The surface this nanobody covers on a bacterial DUF427 domain-containing protein is a patchwork of strands and loops, rich in tyrosines and dotted with prolines and charged side chains.

The target sequence: MSDRPRKEPGPDHPITVTPTGQRVVVTVAGKVVADTNNALSLRESTYPAVQYVPLADVDRTLLERTGTRTYCPYKGEAGYYSIVVDDVTATDAIWEYAEPYDAVAQIKDHVAFYPDRVESIRIG

The starting nanobody: QLQLVESGGGLVQAGGSMRLSCAASGTITYYDIGWHRQAPGKQRELVAKIYDTVTDYDDSVKGRFTISRDNTKNTVYLQMNSLKVEDTAVYYCAALQLPLDEYAYWGQGTQVTVSS

Modelled complex:
């Protein structure tokens, strides 16, 4: 069952999670899908920050959970949502670590967005 | 599904230079693009990668190879200078999009042969 590799962040693969400290607004097809002052910025390795938005600040009437799953040995298993606005569907545009590993426990109950599957992610 | 096509490989003398290109079928702005190589009898190894403007290199090529991108052409380049016989390999372009941590989209490869 649990033969998936698990790794801990370190100097070769750093992960930090800090408050974004600015308003984050996500839109799809002219509608606000998320609007929060409580986003977290996750920085991993050499990548730019990814915004993790509290699920409570997302308009869940626009979300459809899908069966898609992916796995990160540092963060755990991710589940996915599509965003549906009128007749526009942004398939699997949102990922969520429902049971994140301890190193990134802060992102529990938060979701992240693919920037190329939404209209915009505005910070500040 | 993102498709990648490498070009620019061939034969070059040691000490020479060569530039490889990796053309993508779509926007690559939010992908980590890596050049990998596999010499005969060896494991495939990451040589250089780029995400946005941030680059990283294997120690064996640092100072000799430069990875870059042209967003208007959806193309990533690998400029290889001061080539050594040890750089002989098939070079592959590959792409990874977060939250994944493994390269999922691969080109077919381009042969680079460095002669003494």

Residues are numbered sequentially along each chain, not by an antibody scheme. All structures and outcomes here are computed, not measured. Each variant is built on the baseline, the best design so far, and compared with it.

Next to the starting design, p.Leu96Lys + p.Leu98Val is predicted to bind worse. In the binder's CDR3 loop, one leucine gives way to a charge and another to a smaller side chain. Neither design has a reliable pose, so contacts cannot explain the loss.

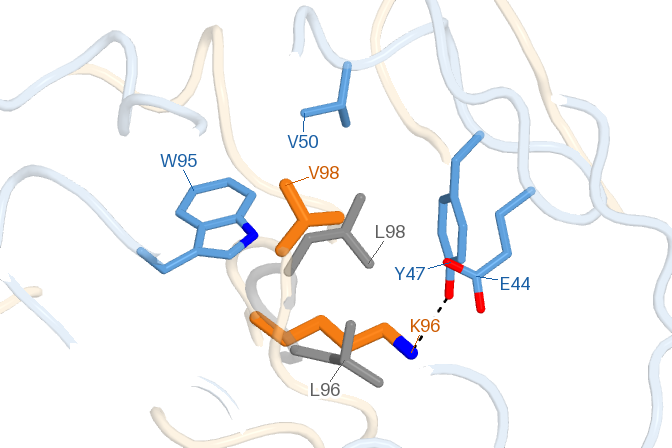
The mutations p.Leu96Lys + p.Leu98Val, old side chains in gray and new in orange, with target Glu44, Tyr47, Val50 and Trp95 in blue. These views use one predicted model apiece and draw its polar contacts as dashes; a bond that most other predictions lack is treated as absent in the text.

With p.Tyr30Met + p.Tyr51Leu + p.Gln97Asn, the target is expected to be held more weakly. CDR1 and CDR2 each lose an aromatic ring and a CDR3 amide shortens, but there is still no dependable complex to interpret.

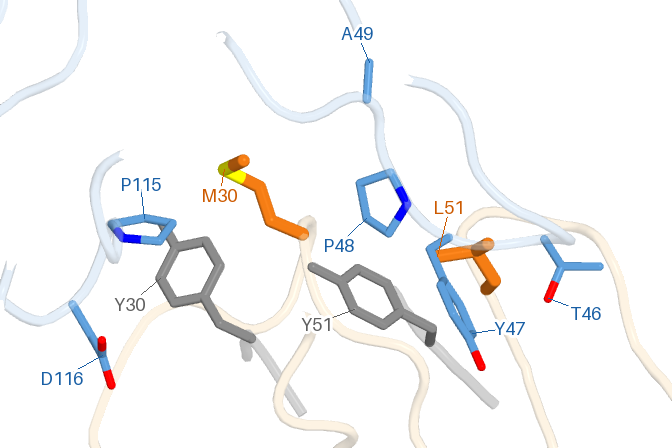
Binder p.Tyr30Met + p.Tyr51Leu with target Tyr47, Pro48, Pro115 and Asp116.

In the model, p.Tyr30Met + p.Gln97Arg + p.Asp101Thr engages the target more strongly and becomes the baseline. A defined pose emerges. Binder Met30 rests against target Pro115 and Asp116, while Thr101 fits against target His13, Glu44 and Cys72. Binder Arg97 lies against target Tyr114 and forms a salt bridge with Asp116, despite the target's nearby Arg117. Adding a positive charge beside one acid and removing a negative charge beside another plausibly helps, though no mutation is isolated.

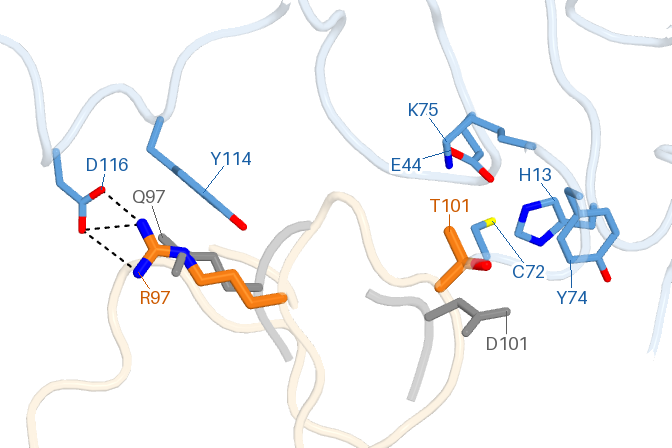
Binder p.Gln97Arg + p.Asp101Thr with target His13, Glu44, Cys72, Tyr114 and Asp116.

The predicted interaction of p.Asp32Glu + p.Glu102Asp + p.Ala104Gln loses strength against this baseline. Binder Asp32 had hydrogen-bonded to target Tyr47, Glu102 had paired with target Lys7, and Ala104 had no regular partner. The pose becomes uncertain, perhaps because the shorter acid at 102 reaches the lysine less easily.

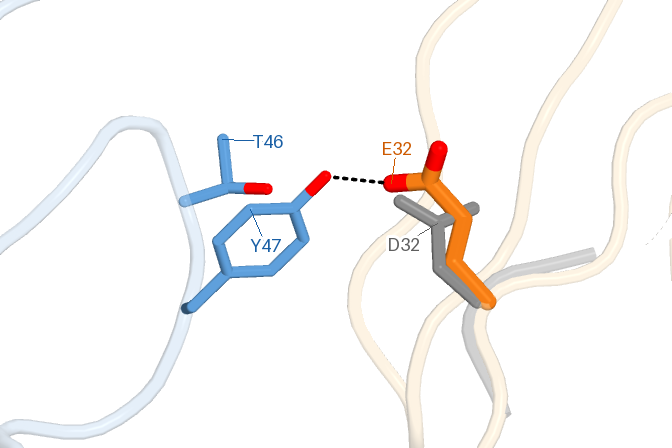
Binder p.Asp32Glu beside target Thr46 and Tyr47.

For p.Tyr51Gln + p.Leu98Ile, the computed consequence is a large loss of binding. In the baseline, binder Tyr51 lies against target Tyr47 and Pro48, and Leu98 also meets Tyr47. Removing the ring and moving the leucine's branch point may spoil that fit, and no clear pose remains.

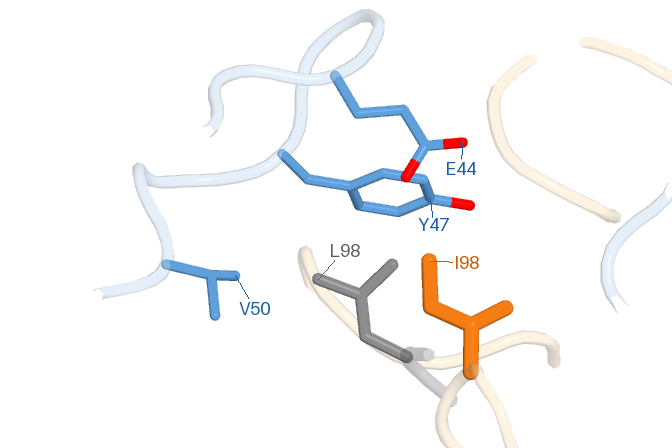
Binder p.Leu98Ile with target Glu44, Tyr47 and Val50.

Compared with the baseline, p.Met30Lys + p.Leu98Ser is predicted to bind far worse. The nonpolar side chains that met target Pro115 and Tyr47 become charged and small, respectively. Lost hydrophobic contact could explain why the binder no longer settles.

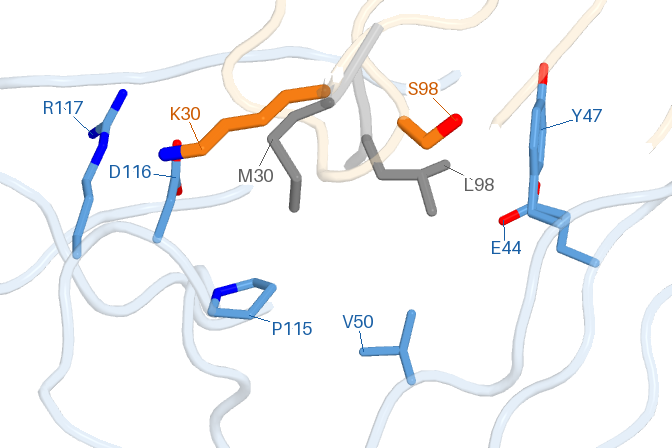
Binder p.Met30Lys + p.Leu98Ser, overlaid on the earlier pose, with target Tyr47, Pro115 and Asp116.

Adopting p.Met30Tyr + p.Asp56Tyr + p.Leu100Gly would weaken the predicted hold. Rings replace the flexible methionine beside target Pro115 and an aspartate that grazed target Thr46. Glycine removes the side chain that met target Thr70 and may loosen CDR3, but without a reliable pose the cause stays open.

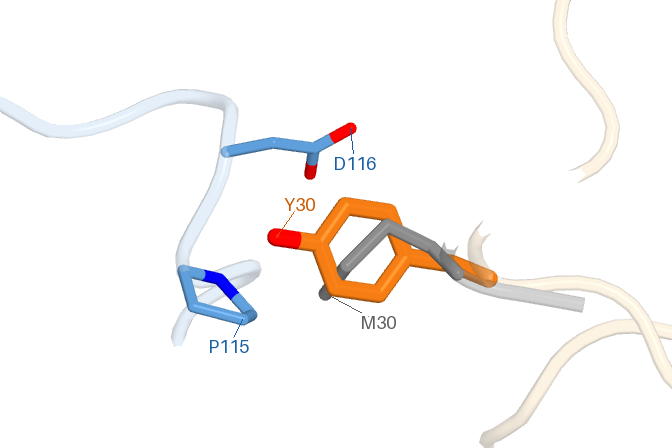
Binder p.Met30Tyr beside target Pro115 and Asp116.

As modelled, p.Asp32Thr + p.Tyr51Leu + p.Leu100Trp engages the target far less strongly. Binder Asp32 and Tyr51 both bordered target Tyr47, and tryptophan adds considerable bulk where leucine met target Thr70. Either disturbance might account for the unresolved pose.

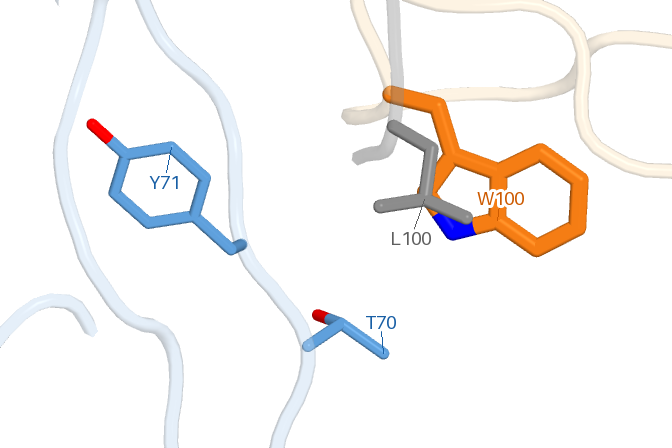
Binder p.Leu100Trp, overlaid on the earlier pose, with target Thr70 and Tyr71.

The computed interaction of p.Leu96Phe + p.Thr101Asp loses a great deal of strength. Binder Leu96 had touched target Tyr47, and Thr101 had sat against target Glu44. The new placement is uncertain, but restoring an acid beside that glutamate suggests charge repulsion.

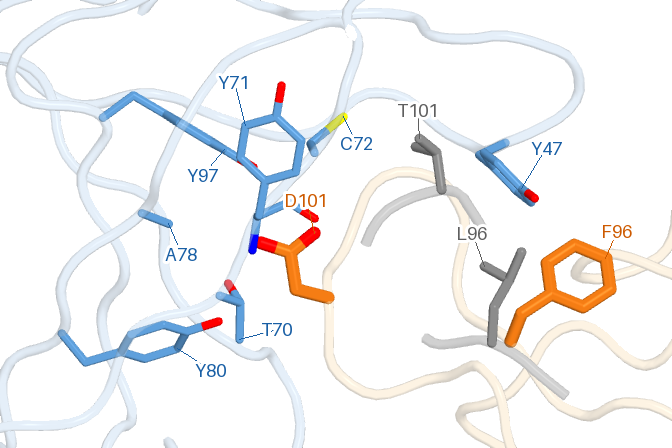
Binder p.Leu96Phe + p.Thr101Asp, overlaid on the earlier pose, with target Tyr47, Thr70 and Cys72.

With p.Tyr51Ala + p.Thr101Ser comes a large loss in predicted binding. Alanine strips away the ring that met target Tyr47 and Pro48, while serine keeps threonine's hydroxyl near target Glu44 but lacks its methyl. Both offer less packing surface, which may be why the pose slips.

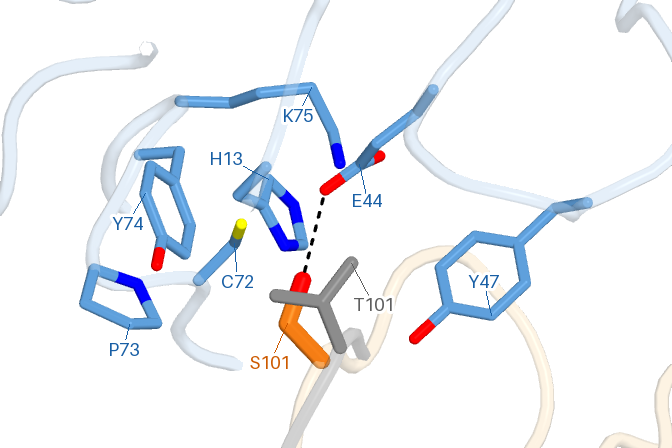
Binder p.Thr101Ser with target His13, Glu44 and Cys72.

Next to the baseline, p.Asp56Lys + p.Leu100Val is predicted to bind far better, and both mutations are carried forward. Binder Lys56 rests against target Thr46, which the aspartate only brushed, and Val100 meets target Tyr71 as well as Thr70. Elsewhere, binder Lys49 reaches Thr46, while Thr101 trades target His13 and Cys72 for contact with Tyr47 and a hydrogen bond to Glu44. The gain may reflect this wider resettling, and neither mutation can claim it alone.

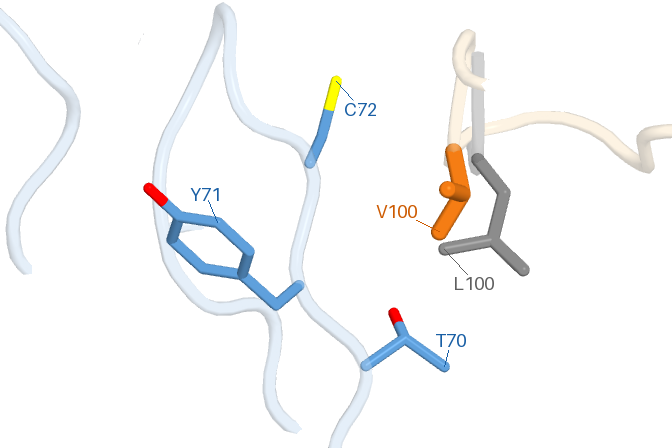
Binder p.Leu100Val with target Thr70, Tyr71 and Cys72.

With p.Lys56Ile + p.Glu102Phe, the expected hold is far weaker. Binder Lys56 had met target Thr46, and Glu102 had lain against target Pro73 while pairing with Lys7. Phenylalanine cannot make that salt bridge, a possible reason why no firm pose results.

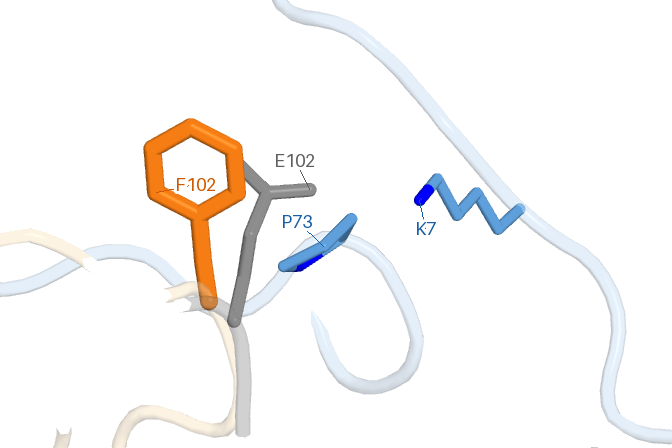
Binder p.Glu102Phe beside target Lys7 and Pro73.

In the prediction, p.Asp32Val + p.Val54His engages the target far less strongly. Binder Val32 still touches target Tyr47 but cannot hydrogen-bond to it. Binder His54 meets target Pro48, where valine had skimmed Thr46, and binder Lys49 leaves Thr46 to hydrogen-bond with Tyr47. These new contacts apparently fail to repay the lost ones.

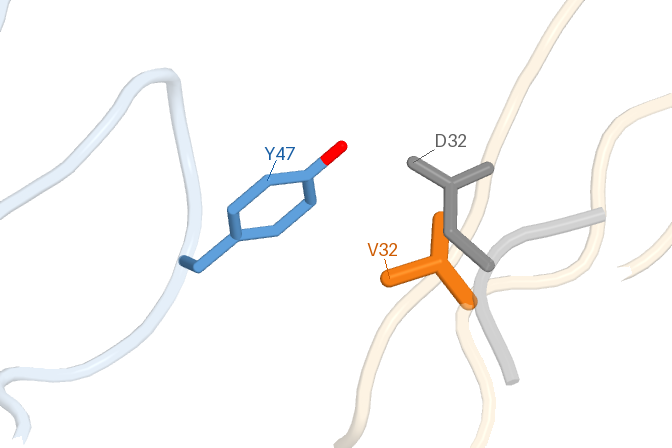
Binder p.Asp32Val beside target Tyr47.

The modelled interaction of p.Leu98Asp + p.Glu102Gln weakens sharply. A charge replaces the leucine against target Tyr47, and a neutral amide replaces the acid paired with target Lys7. Burying a carboxylate and losing a salt bridge could both be costly, though the pose is too uncertain to tell.

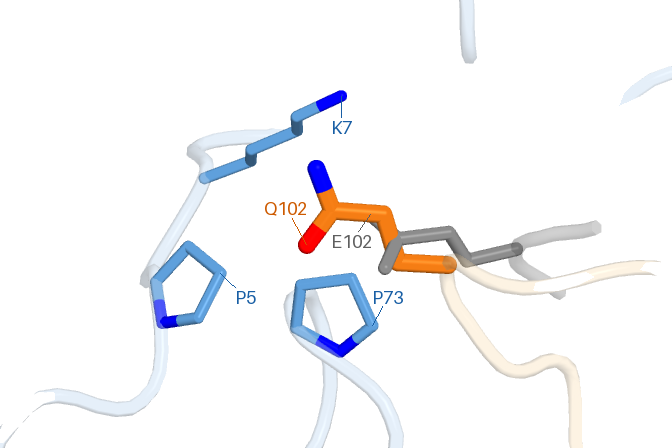
Binder p.Glu102Gln with target Pro5, Lys7 and Pro73.

For p.Lys49Ile + p.Leu98Phe + p.Glu102Phe, the result is a large drop in computed binding. The new side chains cannot keep the hydrogen bond to target Thr46 or the salt bridge to target Lys7, and a ring at 98 may crowd target Tyr47. The added hydrophobic surface yields no convincing pose.

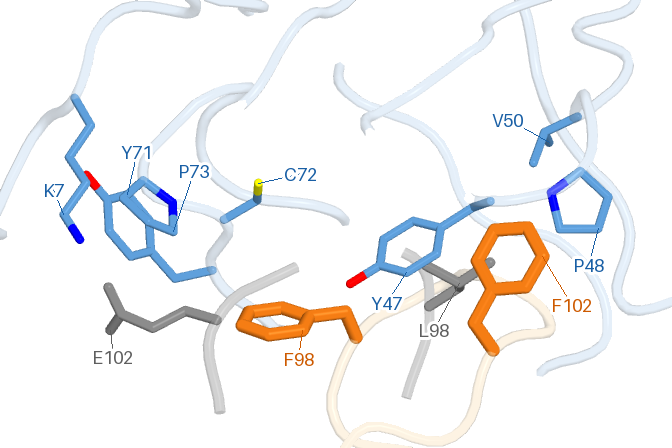
Binder p.Leu98Phe + p.Glu102Phe with target Lys7, Tyr47 and Pro73.

Adopting p.Thr55Ala + p.Arg97Gln + p.Val100Leu would greatly weaken predicted binding. Binder Thr55 had no lasting contact, so suspicion for the unsettled pose falls on the reversions. Glutamine gives up the charge that paired with target Asp116, and leucine replaces the valine that reached target Tyr71.

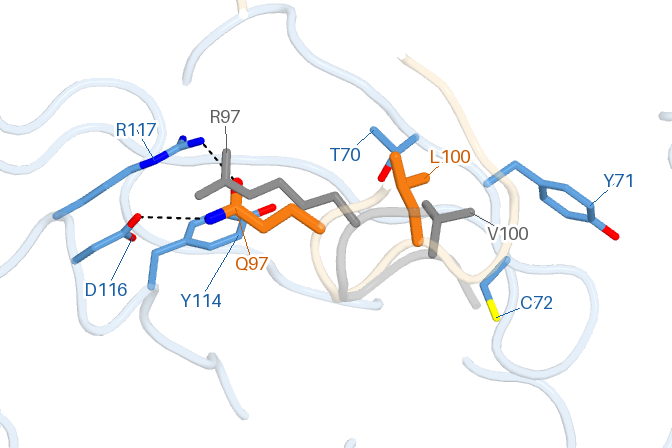
Binder p.Arg97Gln + p.Val100Leu with target Thr70, Tyr71, Tyr114 and Asp116.

With p.Leu98Ile + p.Glu102Asp, the target is expected to be held far more weakly. Both mutations preserve chemical character, yet the pose loses definition. Shape against target Tyr47, reach toward target Lys7, or both seem to matter.

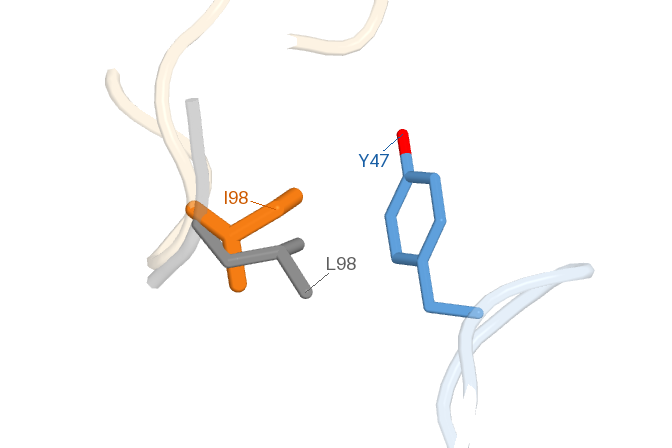
Binder p.Leu98Ile beside target Tyr47.

As computed, p.Asp32Glu + p.Thr101Asp engages the target far less strongly. The acid beside target Tyr47 lengthens, and the threonine that hydrogen-bonded to target Glu44 becomes an acid itself. Repulsion is again plausible, with no trustworthy pose to confirm it.

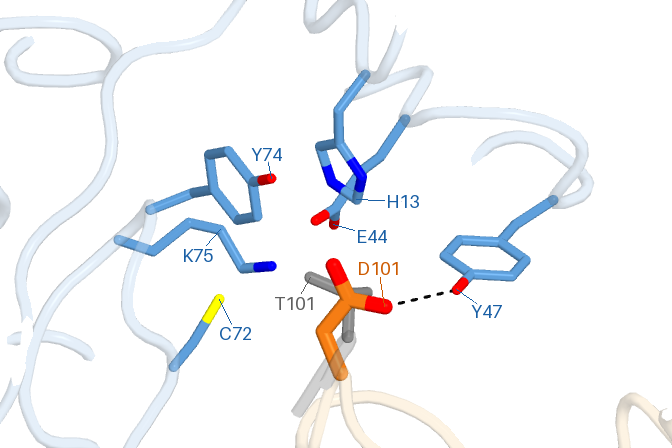
Binder p.Thr101Asp with target His13, Glu44 and Tyr47.

The predicted interaction of p.Asp32Glu + p.Leu96Phe + p.Ala104Gln gains strength, and all three mutations are kept. Binder Glu32 retains the hydrogen bond to target Tyr47, Phe96 presses against that ring where leucine had come to only graze it, and Gln104 brushes target Thr70. Binder Met30 loses target Pro115, and Lys49 loses target Thr46.

Fuller packing around Tyr47 may outweigh those losses. Each of these mutations appeared earlier in a losing variant, alongside p.Thr101Asp or p.Glu102Asp. That points to the aspartates as the liabilities, although the baseline and combinations also differ.

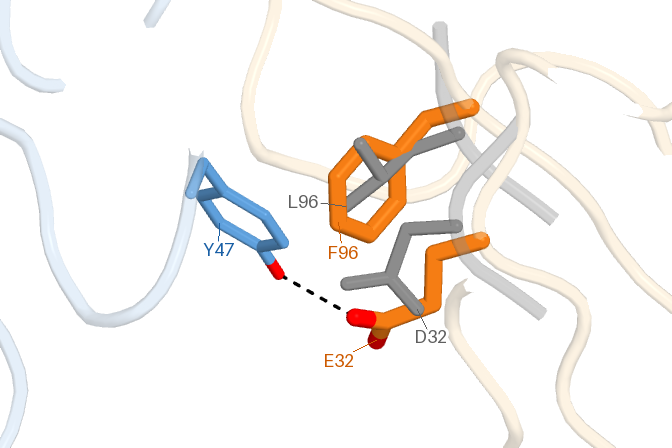
Binder p.Asp32Glu + p.Leu96Phe around target Tyr47.

This variant is the best overall, with a confidently modelled interface and far better predicted binding than the start. It carries p.Tyr30Met + p.Asp32Glu + p.Asp56Lys + p.Leu96Phe + p.Gln97Arg + p.Leu100Val + p.Asp101Thr + p.Ala104Gln.

Its sequence: QLQLVESGGGLVQAGGSMRLSCAASGTITMYEIGWHRQAPGKQRELVAKIYDTVTKYDDSVKGRFTISRDNTKNTVYLQMNSLKVEDTAVYYCAAFRLPVTEYQYWGQGTQVTVSS

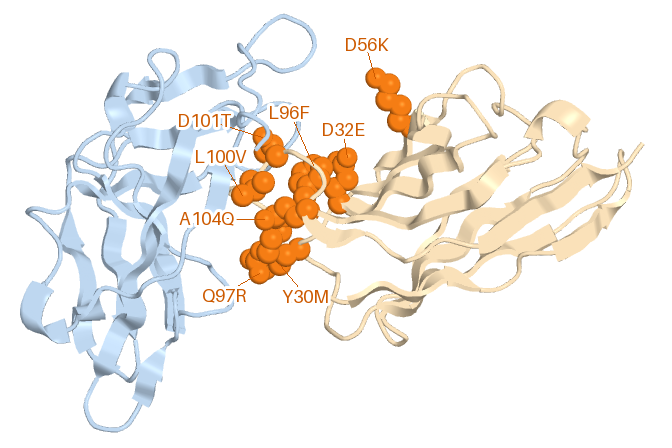
The whole final complex, target in pale blue and binder in pale orange, with side chains that differ from the start as orange spheres.

The predictions favor a binder that surrounds target Tyr47, with a hydrogen-bonding acid at 32, aromatic rings at 51 and 96, and leucine at 98. Along CDR3, they favor arginine at 97 for target Asp116, a compact valine at 100 for target Thr70 and Tyr71, and a neutral threonine at 101 for target Glu44. Binder Pro99, never varied, sits against target Trp95, Tyr97 and Tyr114, and its backbone hydrogen-bonds to target Lys75. Glutamate is preferred at 102, beside target Pro73, although its salt bridge to Lys7 is evident only in earlier baselines. Binder Met30 and Lys56 belong to winning combinations, but their own contributions are less clear.

The changes to avoid are an acid at 101, a shortened or uncharged side chain at 102, loss of the acid at 32 or the ring at 51, and even conservative replacement of Leu98. Because every variant combines mutations, each of these preferences remains an inference.